# Mutating an antibody Fv against a DUF433 protein

The target was a bacterial DUF433 domain-containing protein: MSPKIQRHFIQKTPGVCGGNARIRDTRIPVWTLVSFRQQGASEEELLRNYPVLTPEDLKIAWSYYEEHAQEIDRVIADDT

The starting binder was an antibody Fv: VH: EVQLQQSGTVLARPGTSVKMSCKASGYTERFPELHWVKQRPGQGLEWIGSIVLHNGDTNYKQKFKGKAKLTAVTSASTAYMEVNSLTNEDSAVYYCTRMDLNNNFDYWGQGTLVTVSA VL: DIQMTQTTSSLSASLGDRVTIGCRASQDIDKRLNWYQQKPDGAVRLLIYYASHLHSGVPSRFSGSGSGTHFSLTISNLEQEDIGTYFCHQSKDLPFTFGSGTKLEIK

A model of the two together, with the target as the first chain:
């Protein structure tokens, strides 16, 4: 069987997730994943809790955070 | 545990409006997204639209634009839906429900029955 | 809009039976398919999300399968409390849409 080509990306859409950065066409924001990881959640735990996600989705989320830390940190702080 | 408490039964006349409420409590997320679903007697479920409680952002199914208006009072964790220009077609049970991050409706209100009669 | 089809509107079964309820999407929705139960009194609860994942607190006799356009909900060892109407729901694209429902009765 040929492997399925998947597109992994981050997007912002007005009216979805409050306009925050999210994984592909899911409703899972980058800030939520980062927040859980900072609280000690493993990648295995994240993938179990969010079955629509793949390991590559998490890699893209972490890369986004590295490039946009102030944005994500601000949203996390507002949530607490 | 999340609870969605909806306002009570409404008896209304054609041409009037009704405004119903959905109060959310016990949730662990700060930015719940509430959705509204219509069910006519003996029929299935029809999605109306959604509202983000914290900022009031909305989405509507096209047929309900201008017919239903979704609003929220963030400090009260309460969403409202107003249905205007009522006709017999608006007689239904209206559910509010929460969309979780896995794109499913994991908690449902008990429903608000609206009956429109002359 | 994505149309969701449940061709069986009513199903009659006996206690202890294994029943399967089908649902078809008019286009590929991957696994973005959920199942809900509506009790006779109108109360609605989530059973299955992402095609096959059991929601917390739902008995393990409920299971879901499928991907793409064809999906099923299976109830093993049917119990009296399983009376109600079962709806599939696609959550891939707005507007969200539901199947017309399958009413389950115990004979």
């Amino acid at each position: 069987m040929s492997p399925k080509i998947q597109r992994h990306f981050i997007q912002k859409t007005p009216g979805v997730c409050g306009g925050n950065a999210r994984i592909r066409d899911t409703r899972i924001p980058v800030w939520t994943l980062v927040s859980f990881r900072q609280q000690g959640a493993s990648e295995e735990e994240l993938l179990r809790n969010y079955p629509v996600l793949t390991p590559e989705d998490l890699k893209i989320a972490w890369s986004y955070y590295e490039e946009h830390a102030q944005e994500i940190d601000r949203v996390i702080a507002d949530d607490t | 545990e999340v609870q969605l408490q909806q306002s009570g039964t409404v008896l209304a006349r054609p041409g009037t409006s009704v405004k119903m409420s959905c109060k959310a409590s016990g949730y662990t997320e700060r930015f719940p997204e509430l959705h509204w679903v219509k069910q006519r007697p003996g029929q299935g479920l029809e999605w109306i639209g959604s509202i983000v409680l914290h900022n009031g952002d909305t989405n509507y199914k096209q047929k309900f634009k201008g017919k239903a208006k979704l609003t929220a009072v963030t400090s009260a964790s309460t969403a409202y839906m107003e249905v205007n220009s009522l006709t017999n077609e608006d007689s239904a049970v209206y559910y509010c429900t929460r969309m979780d991050l896995n794109n499913n409706f994991d908690y449902w209100g008990q429903g608000t029955l609206v009956t429109v009669s002359a | 809009d994505i149309q969701m089809t449940q061709t069986t509107s009513s199903l009659s079964a006996s206690l202890g039976d294994r029943v399967t309820i089908g649902c078809r999407a008019s286009q590929d929705i991957d696994k973005r398919l959920n199942w809900y139960q509506q009790k006779p009194d109108g109360a609605v609860r989530l059973l299955i999300y992402y095609a096959s994942h059991l929601h917390s607190g739902v008995p393990s006799r409920f299971s879901g399968s499928g991907s793409g356009t064809h999906f099923s909900l299976t109830i093993s060892n049917l119990e009296q409390e399983d009376i109600g109407t079962y709806f599939c729901h696609q959550s891939k694209d707005l507007p969200f849409t539901f199947g017309s429902g399958t009413k389950l009765e115990i004979k």

Numbering is sequential along each chain, and binder residues are marked VH or VL. At the outset, the Fv faced target loops carrying G15, the charged R24, D25 and R27, and P51 and V52, along with neighboring N49 and Y50. CDR-H1 reached target W31, in a helix, and D79, near the C-terminus.

All structures, and all gains or losses in binding, were computed rather than measured. Each variant was made from, and compared with, the template, meaning the best design so far.

## VH N102I and VL Y50F

VH N102 hydrogen-bonded to the backbone of target N49 and lay against target Y50, while VL Y50 covered target P51 and V52. Against the template, the pair likely lost on binding. The complex could not be modelled reliably. Both mutations removed polar groups, and the lost asparagine bond was a plausible cause, though untested alone.

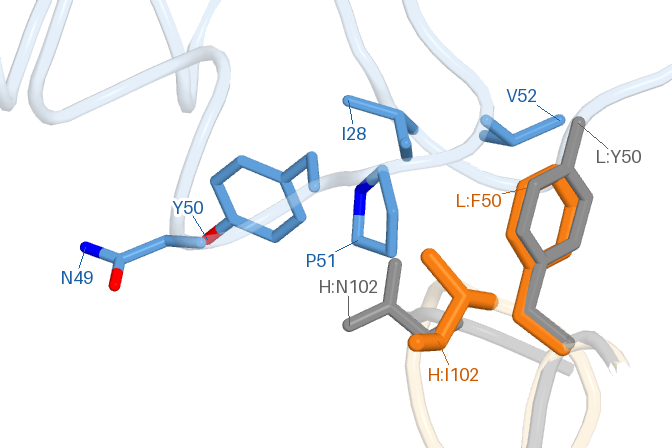
VH N102I and VL Y50F overlaid on the template's pose near target N49, Y50, P51 and V52, with old side chains gray, new ones orange and target residues blue. Throughout, dashed lines are the polar contacts of just the one model drawn; the description keeps to bonds found in a majority of the models.

## VH N103G

VH N103, in CDR-H3, rested against target R27. The predicted effect of N103G on binding was favorable, and it entered the template. Glycine made no lasting contact, but nearby VH L101 gained target P29 and T32. Removing the side chain probably let the loop settle closer.

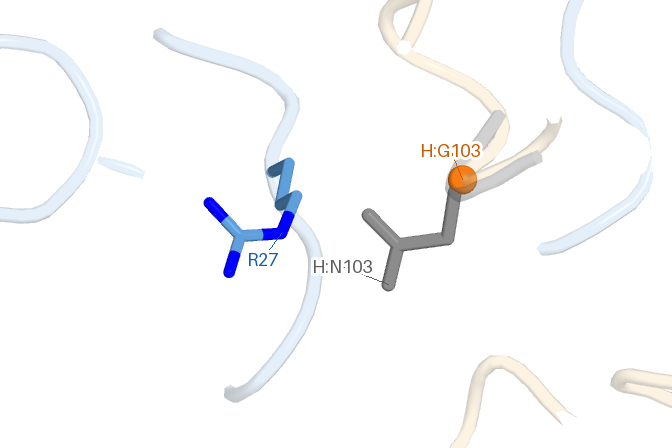
VH N103G beside target R27.

## VH R30H

VH R30, in CDR-H1, now contacted target W31, D78 and D79, with a salt bridge to D78 and a backbone hydrogen bond to D79. Adding R30H was expected to leave binding about the same, and the template stayed. Histidine kept only W31. VH L101 lost target P29, while VH N59 gained a bond to the target G15 backbone, perhaps offsetting the losses.

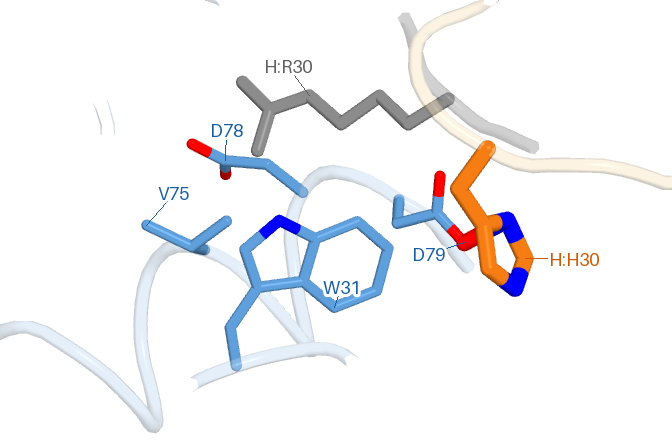
VH R30H among target W31, V75, D78 and D79.

## VH R30D/D57G/L101H and VL D30L

VH R30 paired with target D78, VH D57 bonded to the target G15 backbone, and VH L101 sat against target P29, T32 and Y50. VL D30 had no stable partner. I'd call this set a heavy predicted loser for binding, and it was dropped. No dependable pose emerged. An acid facing the target's aspartates and a polar ring in a largely nonpolar patch were both suspects.

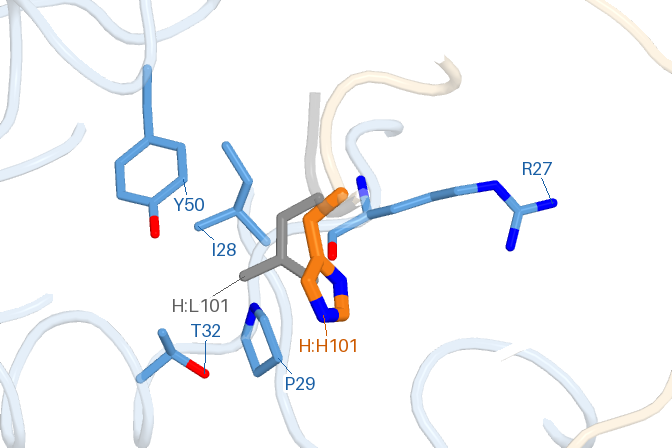
VH L101H overlaid on the template's pose near target R27, I28, P29, T32 and Y50.

## VH R30Y/L101E and VL D30L/Y49F

This variant changed the same VH R30, VH L101 and VL D30, plus framework residue VL Y49, which leaned on target P51. With these mutations, binding was likely to be far poorer, so none was kept. The binding mode was again uncertain. Burying glutamate in place of leucine is usually costly, but the other mutations may have contributed.

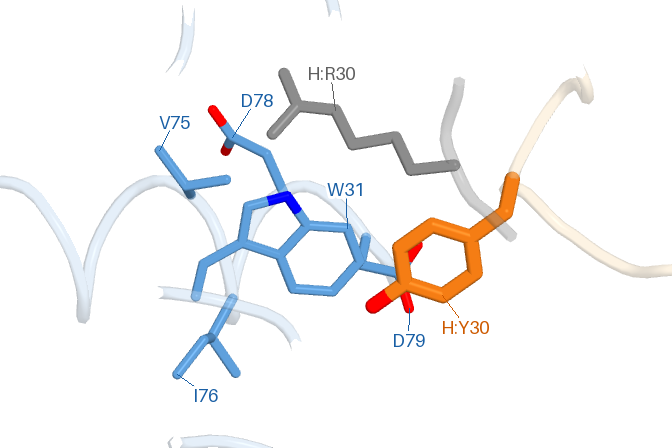
VH R30Y overlaid on the template's pose near target W31, V75, I76, D78 and D79.

## VH R30Y/L101I/N102L

VH R30 held the target's acidic tail, while VH L101 and N102 both met target Y50, and N102 bonded to the target N49 backbone. The variant was likely a far poorer binder than the template, which stood. It could not be placed with confidence. Isoleucine branches closer to the backbone than leucine and may have fitted badly, while the other mutations removed a charge and a hydrogen-bonding amide.

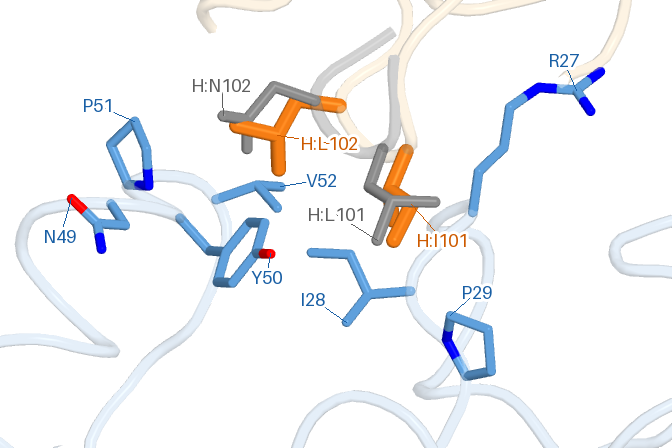
VH L101I/N102L overlaid on the template's pose near target R27, P29, N49, Y50 and P51.

## VH T28Y/R30G/D57Y and VL Y50L

VH T28 grazed target D79, VH R30 paired with target D78, VH D57 bonded to target G15, and VL Y50 spanned target P51 and V52. Against the template, the set likely lost on binding and was discarded. VH Y28 found no partner, VH G30 only skimmed the surface, and VL L50 kept just P51. VH Y57 reached target G15 and G18, but VH L101 lost target P29 and T32. The scattered gains apparently did not repay the losses.

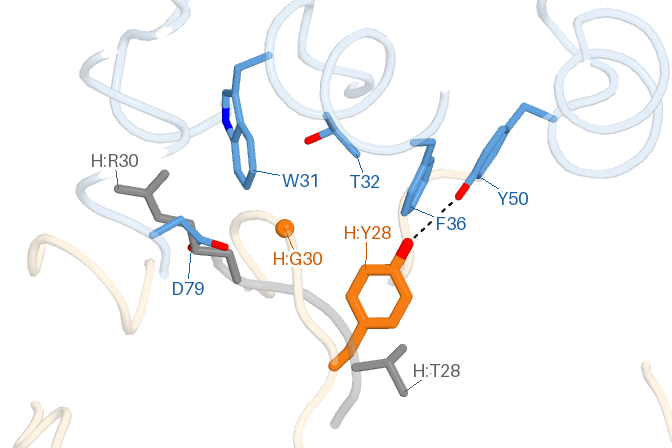
VH R30G/T28Y near target W31, T32, F36, Y50 and D79, with the old binder overlaid on the new pose.

## VL Y50W

VL Y50, in CDR-L2, lay over target P51 and V52. The computed effect of Y50W on binding was detrimental, so tyrosine stayed. Tryptophan kept both partners, but VH L101 lost target P29 and T32. The larger ring may have shifted the Fv enough to loosen CDR-H3.

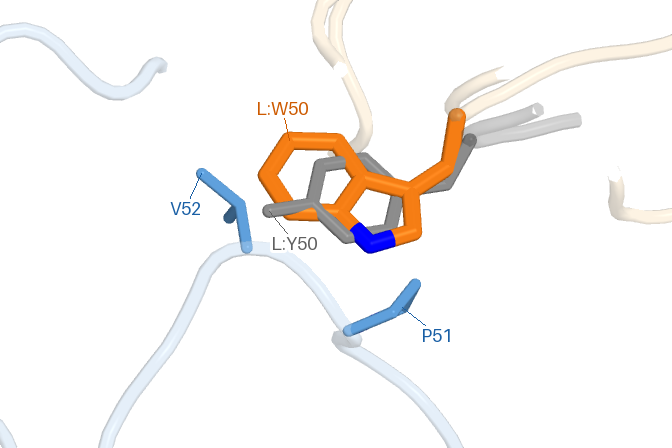
VL Y50W beside target P51 and V52.

## VH H54S and VL H53Y/S91G/L94F

Of these positions, only VL H53 had a steady contact, with target P51. Adding the mutations was predicted to make binding tighter, and all were carried forward. VL Y53 kept P51, and VL F94 reached target V16. VH F31 gained target C17 and V75, and VH E33 bonded to the C17 backbone, although VH L101 lost target T32 and VL Y49 lost P51. Better coverage of the V16 and C17 loop probably helped, but no single mutation could be credited.

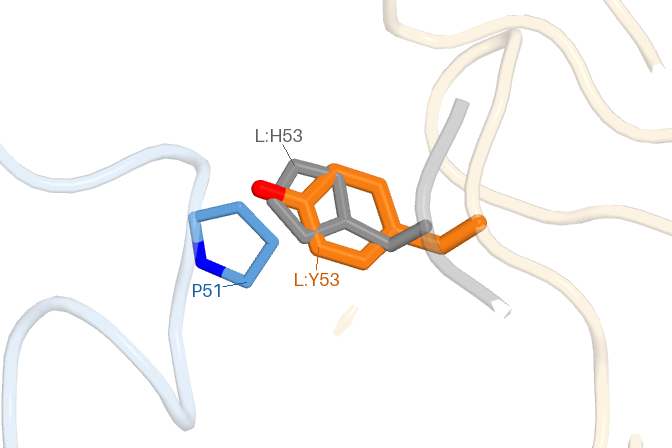
VL H53Y beside target P51.

## VH E33D/M99E and VL F96L

VH E33 formed a salt bridge with target R27 and bonded to the target C17 backbone. VH M99 lay along R27, and VL F96 brushed it. I'd call the trio a predicted winner for binding, and it joined the template. The shorter VH D33 let go, while VH E99 took over the salt bridge and still lay along the arginine. VL G91 gained a backbone bond to R27, and VH L101 reached target F36, though VH F31 left the C17 loop. The acid may have been better placed in CDR-H3.

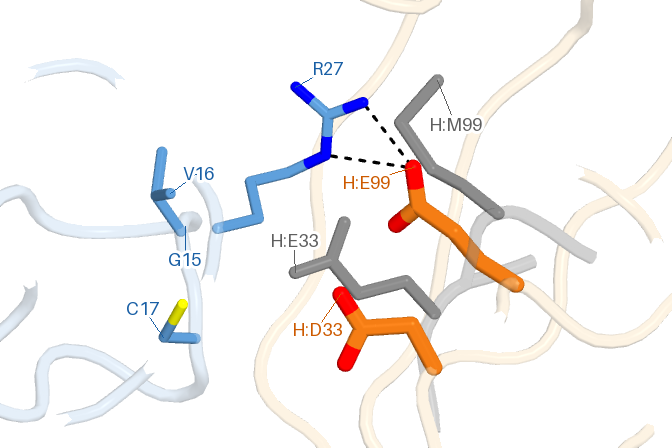
VH E33D/M99E near target G15, V16, C17 and R27.

## VH S54D and VL D93T

VH S54 lightly touched target D79, as VL D93 did target R27. With both mutated, binding was likely to be poorer, so the template was unchanged. VH D54 sat close to D79, and VL T93 made no steady contact. Repulsion between the aspartates was a reasonable explanation, as was losing an acid near R27.

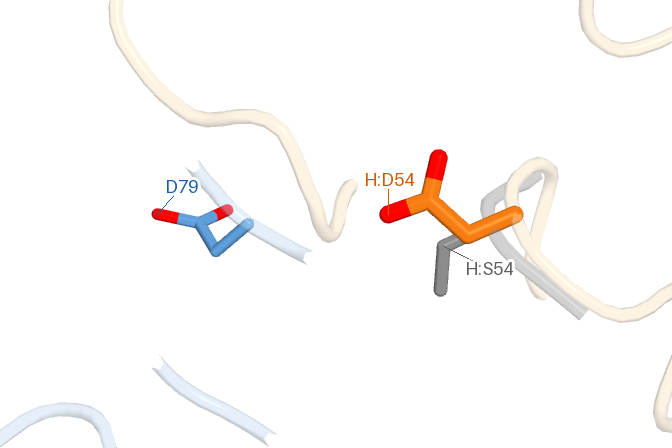
VH S54D beside target D79.

## VH E29F/P32L

In CDR-H1, VH E29 grazed target F36, and VH P32 had no regular partner. This variant was likely a better binder than the template, and replaced it. Neither new side chain held the target, but VH R30 gained a bond to the target D78 backbone and VH V52 met target C17. The benefit seemed indirect, perhaps from a reshaped loop.

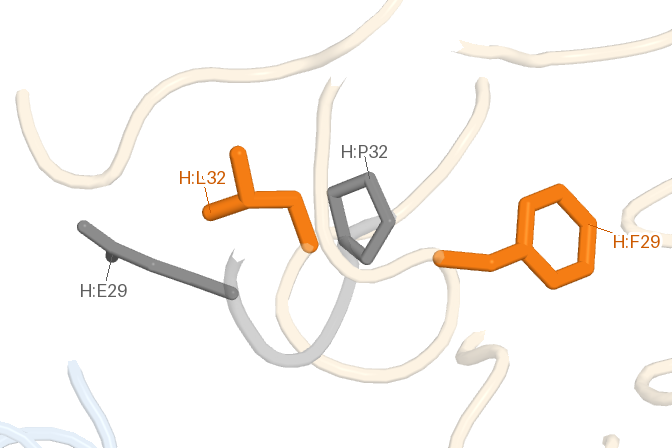
VH E29F/P32L with the old binder overlaid on the new pose and no target residue close enough to draw.

## VH R30H and VL G91D

VH R30 now bonded to the backbones of target V75, I76 and D78, and the VL G91 backbone bonded to target R27. Against the template, the pair likely lost badly on binding and was set aside. No trustworthy pose was found. R30H had earlier been tolerated, which pointed to aspartate crowding the R27 site. However, VH R30 had since changed its contacts, so it could have mattered too.

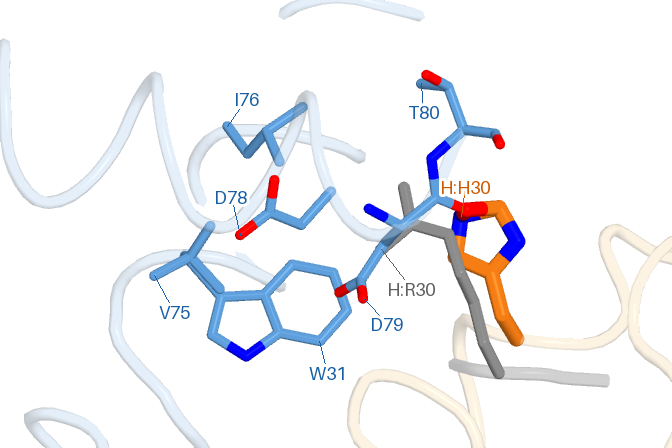
VH R30H near target W31, V75, I76, D78, D79 and T80.

## VH V52A

VH V52, in CDR-H2, pressed against target C17 and G18. The modelled effect of V52A on binding was favorable, and it was kept. Alanine only brushed those residues, but VH S54 gained a hydrogen bond to target N20 and VH N55 met G18. VH R30 traded its bond to the target D78 backbone for close packing there. The smaller side chain probably let CDR-H2 approach the glycine-rich loop.

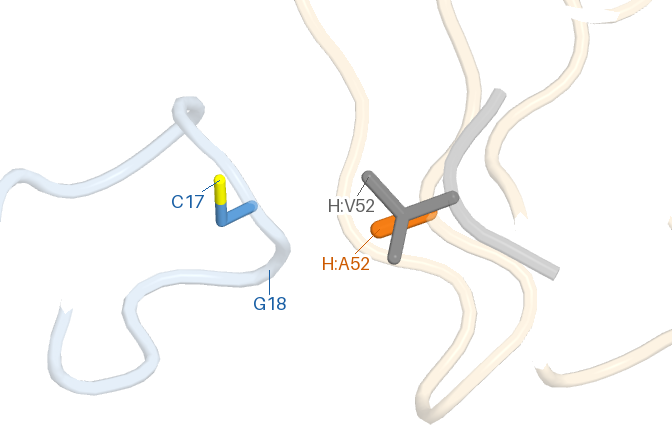
VH V52A beside target C17 and G18.

## VH F31V/E99G/G103S and VL Y50F

VH F31 nestled against target W31, S35 and F36. VH E99 paired with target R27, which VH G103 skimmed, and VL Y50 covered target P51 and V52. Adding these mutations was expected to make binding much weaker, so the template stood. VH V31 and G99 lost their partners, and VL F50 kept only V52. VH S103 hydrogen-bonded to R27, apparently too little to replace a salt bridge and aromatic packing.

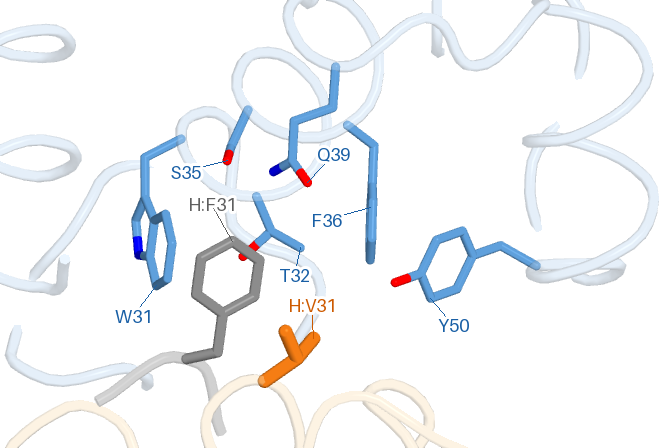
VH F31V near target W31, T32, S35, F36, Q39 and Y50.

## VH D33I and VL F94E

VH D33 was in slight contact with target C17, and VL F94 lay against target V16 and R27. I'd call this pair a severe predicted loser for binding, and it was not adopted. VH I33 met C17, and VL E94 formed a salt bridge with R27 but gave up V16. VH R30 lost its bonds to target V75 and I76, and VH S54 its bond to target N20. With VH E99 already serving R27, another acid may not have repaid the missing ring.

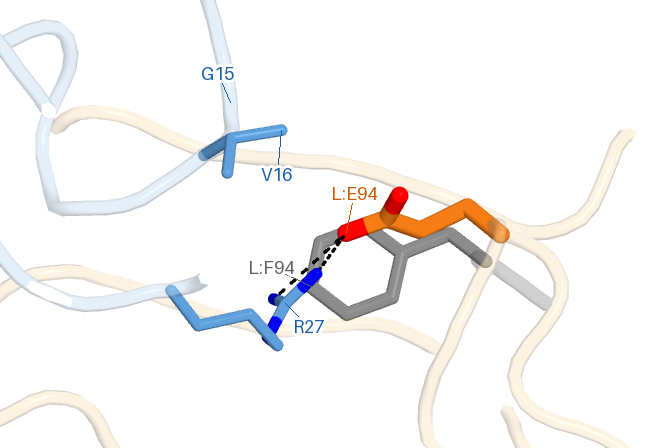
VL F94E near target G15, V16 and R27.

## The resulting design

The best design carried VH E29F/P32L/E33D/V52A/H54S/M99E/N103G and VL H53Y/S91G/L94F/F96L. It had a confidently modelled interface and was predicted to bind far better than the start.

Its sequence was: VH: EVQLQQSGTVLARPGTSVKMSCKASGYTFRFLDLHWVKQRPGQGLEWIGSIALSNGDTNYKQKFKGKAKLTAVTSASTAYMEVNSLTNEDSAVYYCTREDLNGNFDYWGQGTLVTVSA VL: DIQMTQTTSSLSASLGDRVTIGCRASQDIDKRLNWYQQKPDGAVRLLIYYASYLHSGVPSRFSGSGSGTHFSLTISNLEQEDIGTYFCHQGKDFPLTFGSGTKLEIK

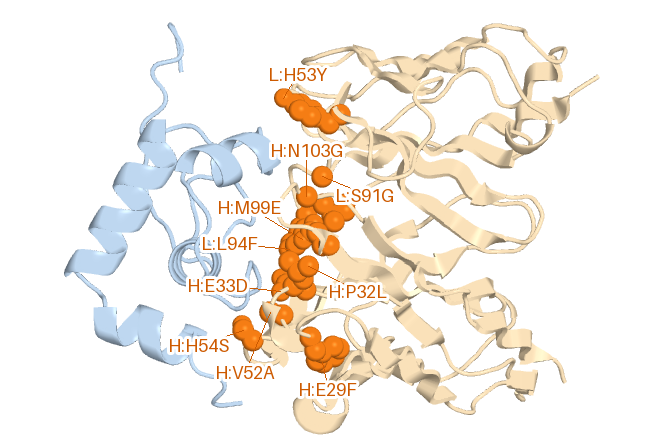
The whole final complex, with the target pale blue, the binder pale orange and side chains differing from the start as orange spheres.

## What the target wants

Around target R27, the predictions favored an acid at VH 99 and glycine at VH 103 and VL 91, with the VL 91 and 92 backbone bonding to the arginine. They favored nonpolar cover nearby: VH F31 on target W31 and F36, VH L101 on target I28, T32, F36 and Y50, and VL F94 on target V16. Tyrosines at VL 49, 50 and 53 covered target P51.

Along the target's G15 to N20 loop, they favored a small residue at VH 52 and hydrogen bonds from VH S54, N55, D57 and N59. Other polar links were VH N102 to target N49, VL R32 to target D25, and VH R30 to target V75, I76 and D78, although histidine once matched that arginine.

The predictions disfavored tryptophan at VL 50. Less certainly, because these mutations came in groups, they argued against acids near target D78 and D79, polar residues at VH 101, nonpolar ones at VH 102, a side chain at VL 91, and giving up the rings at VH 31 or VL 94.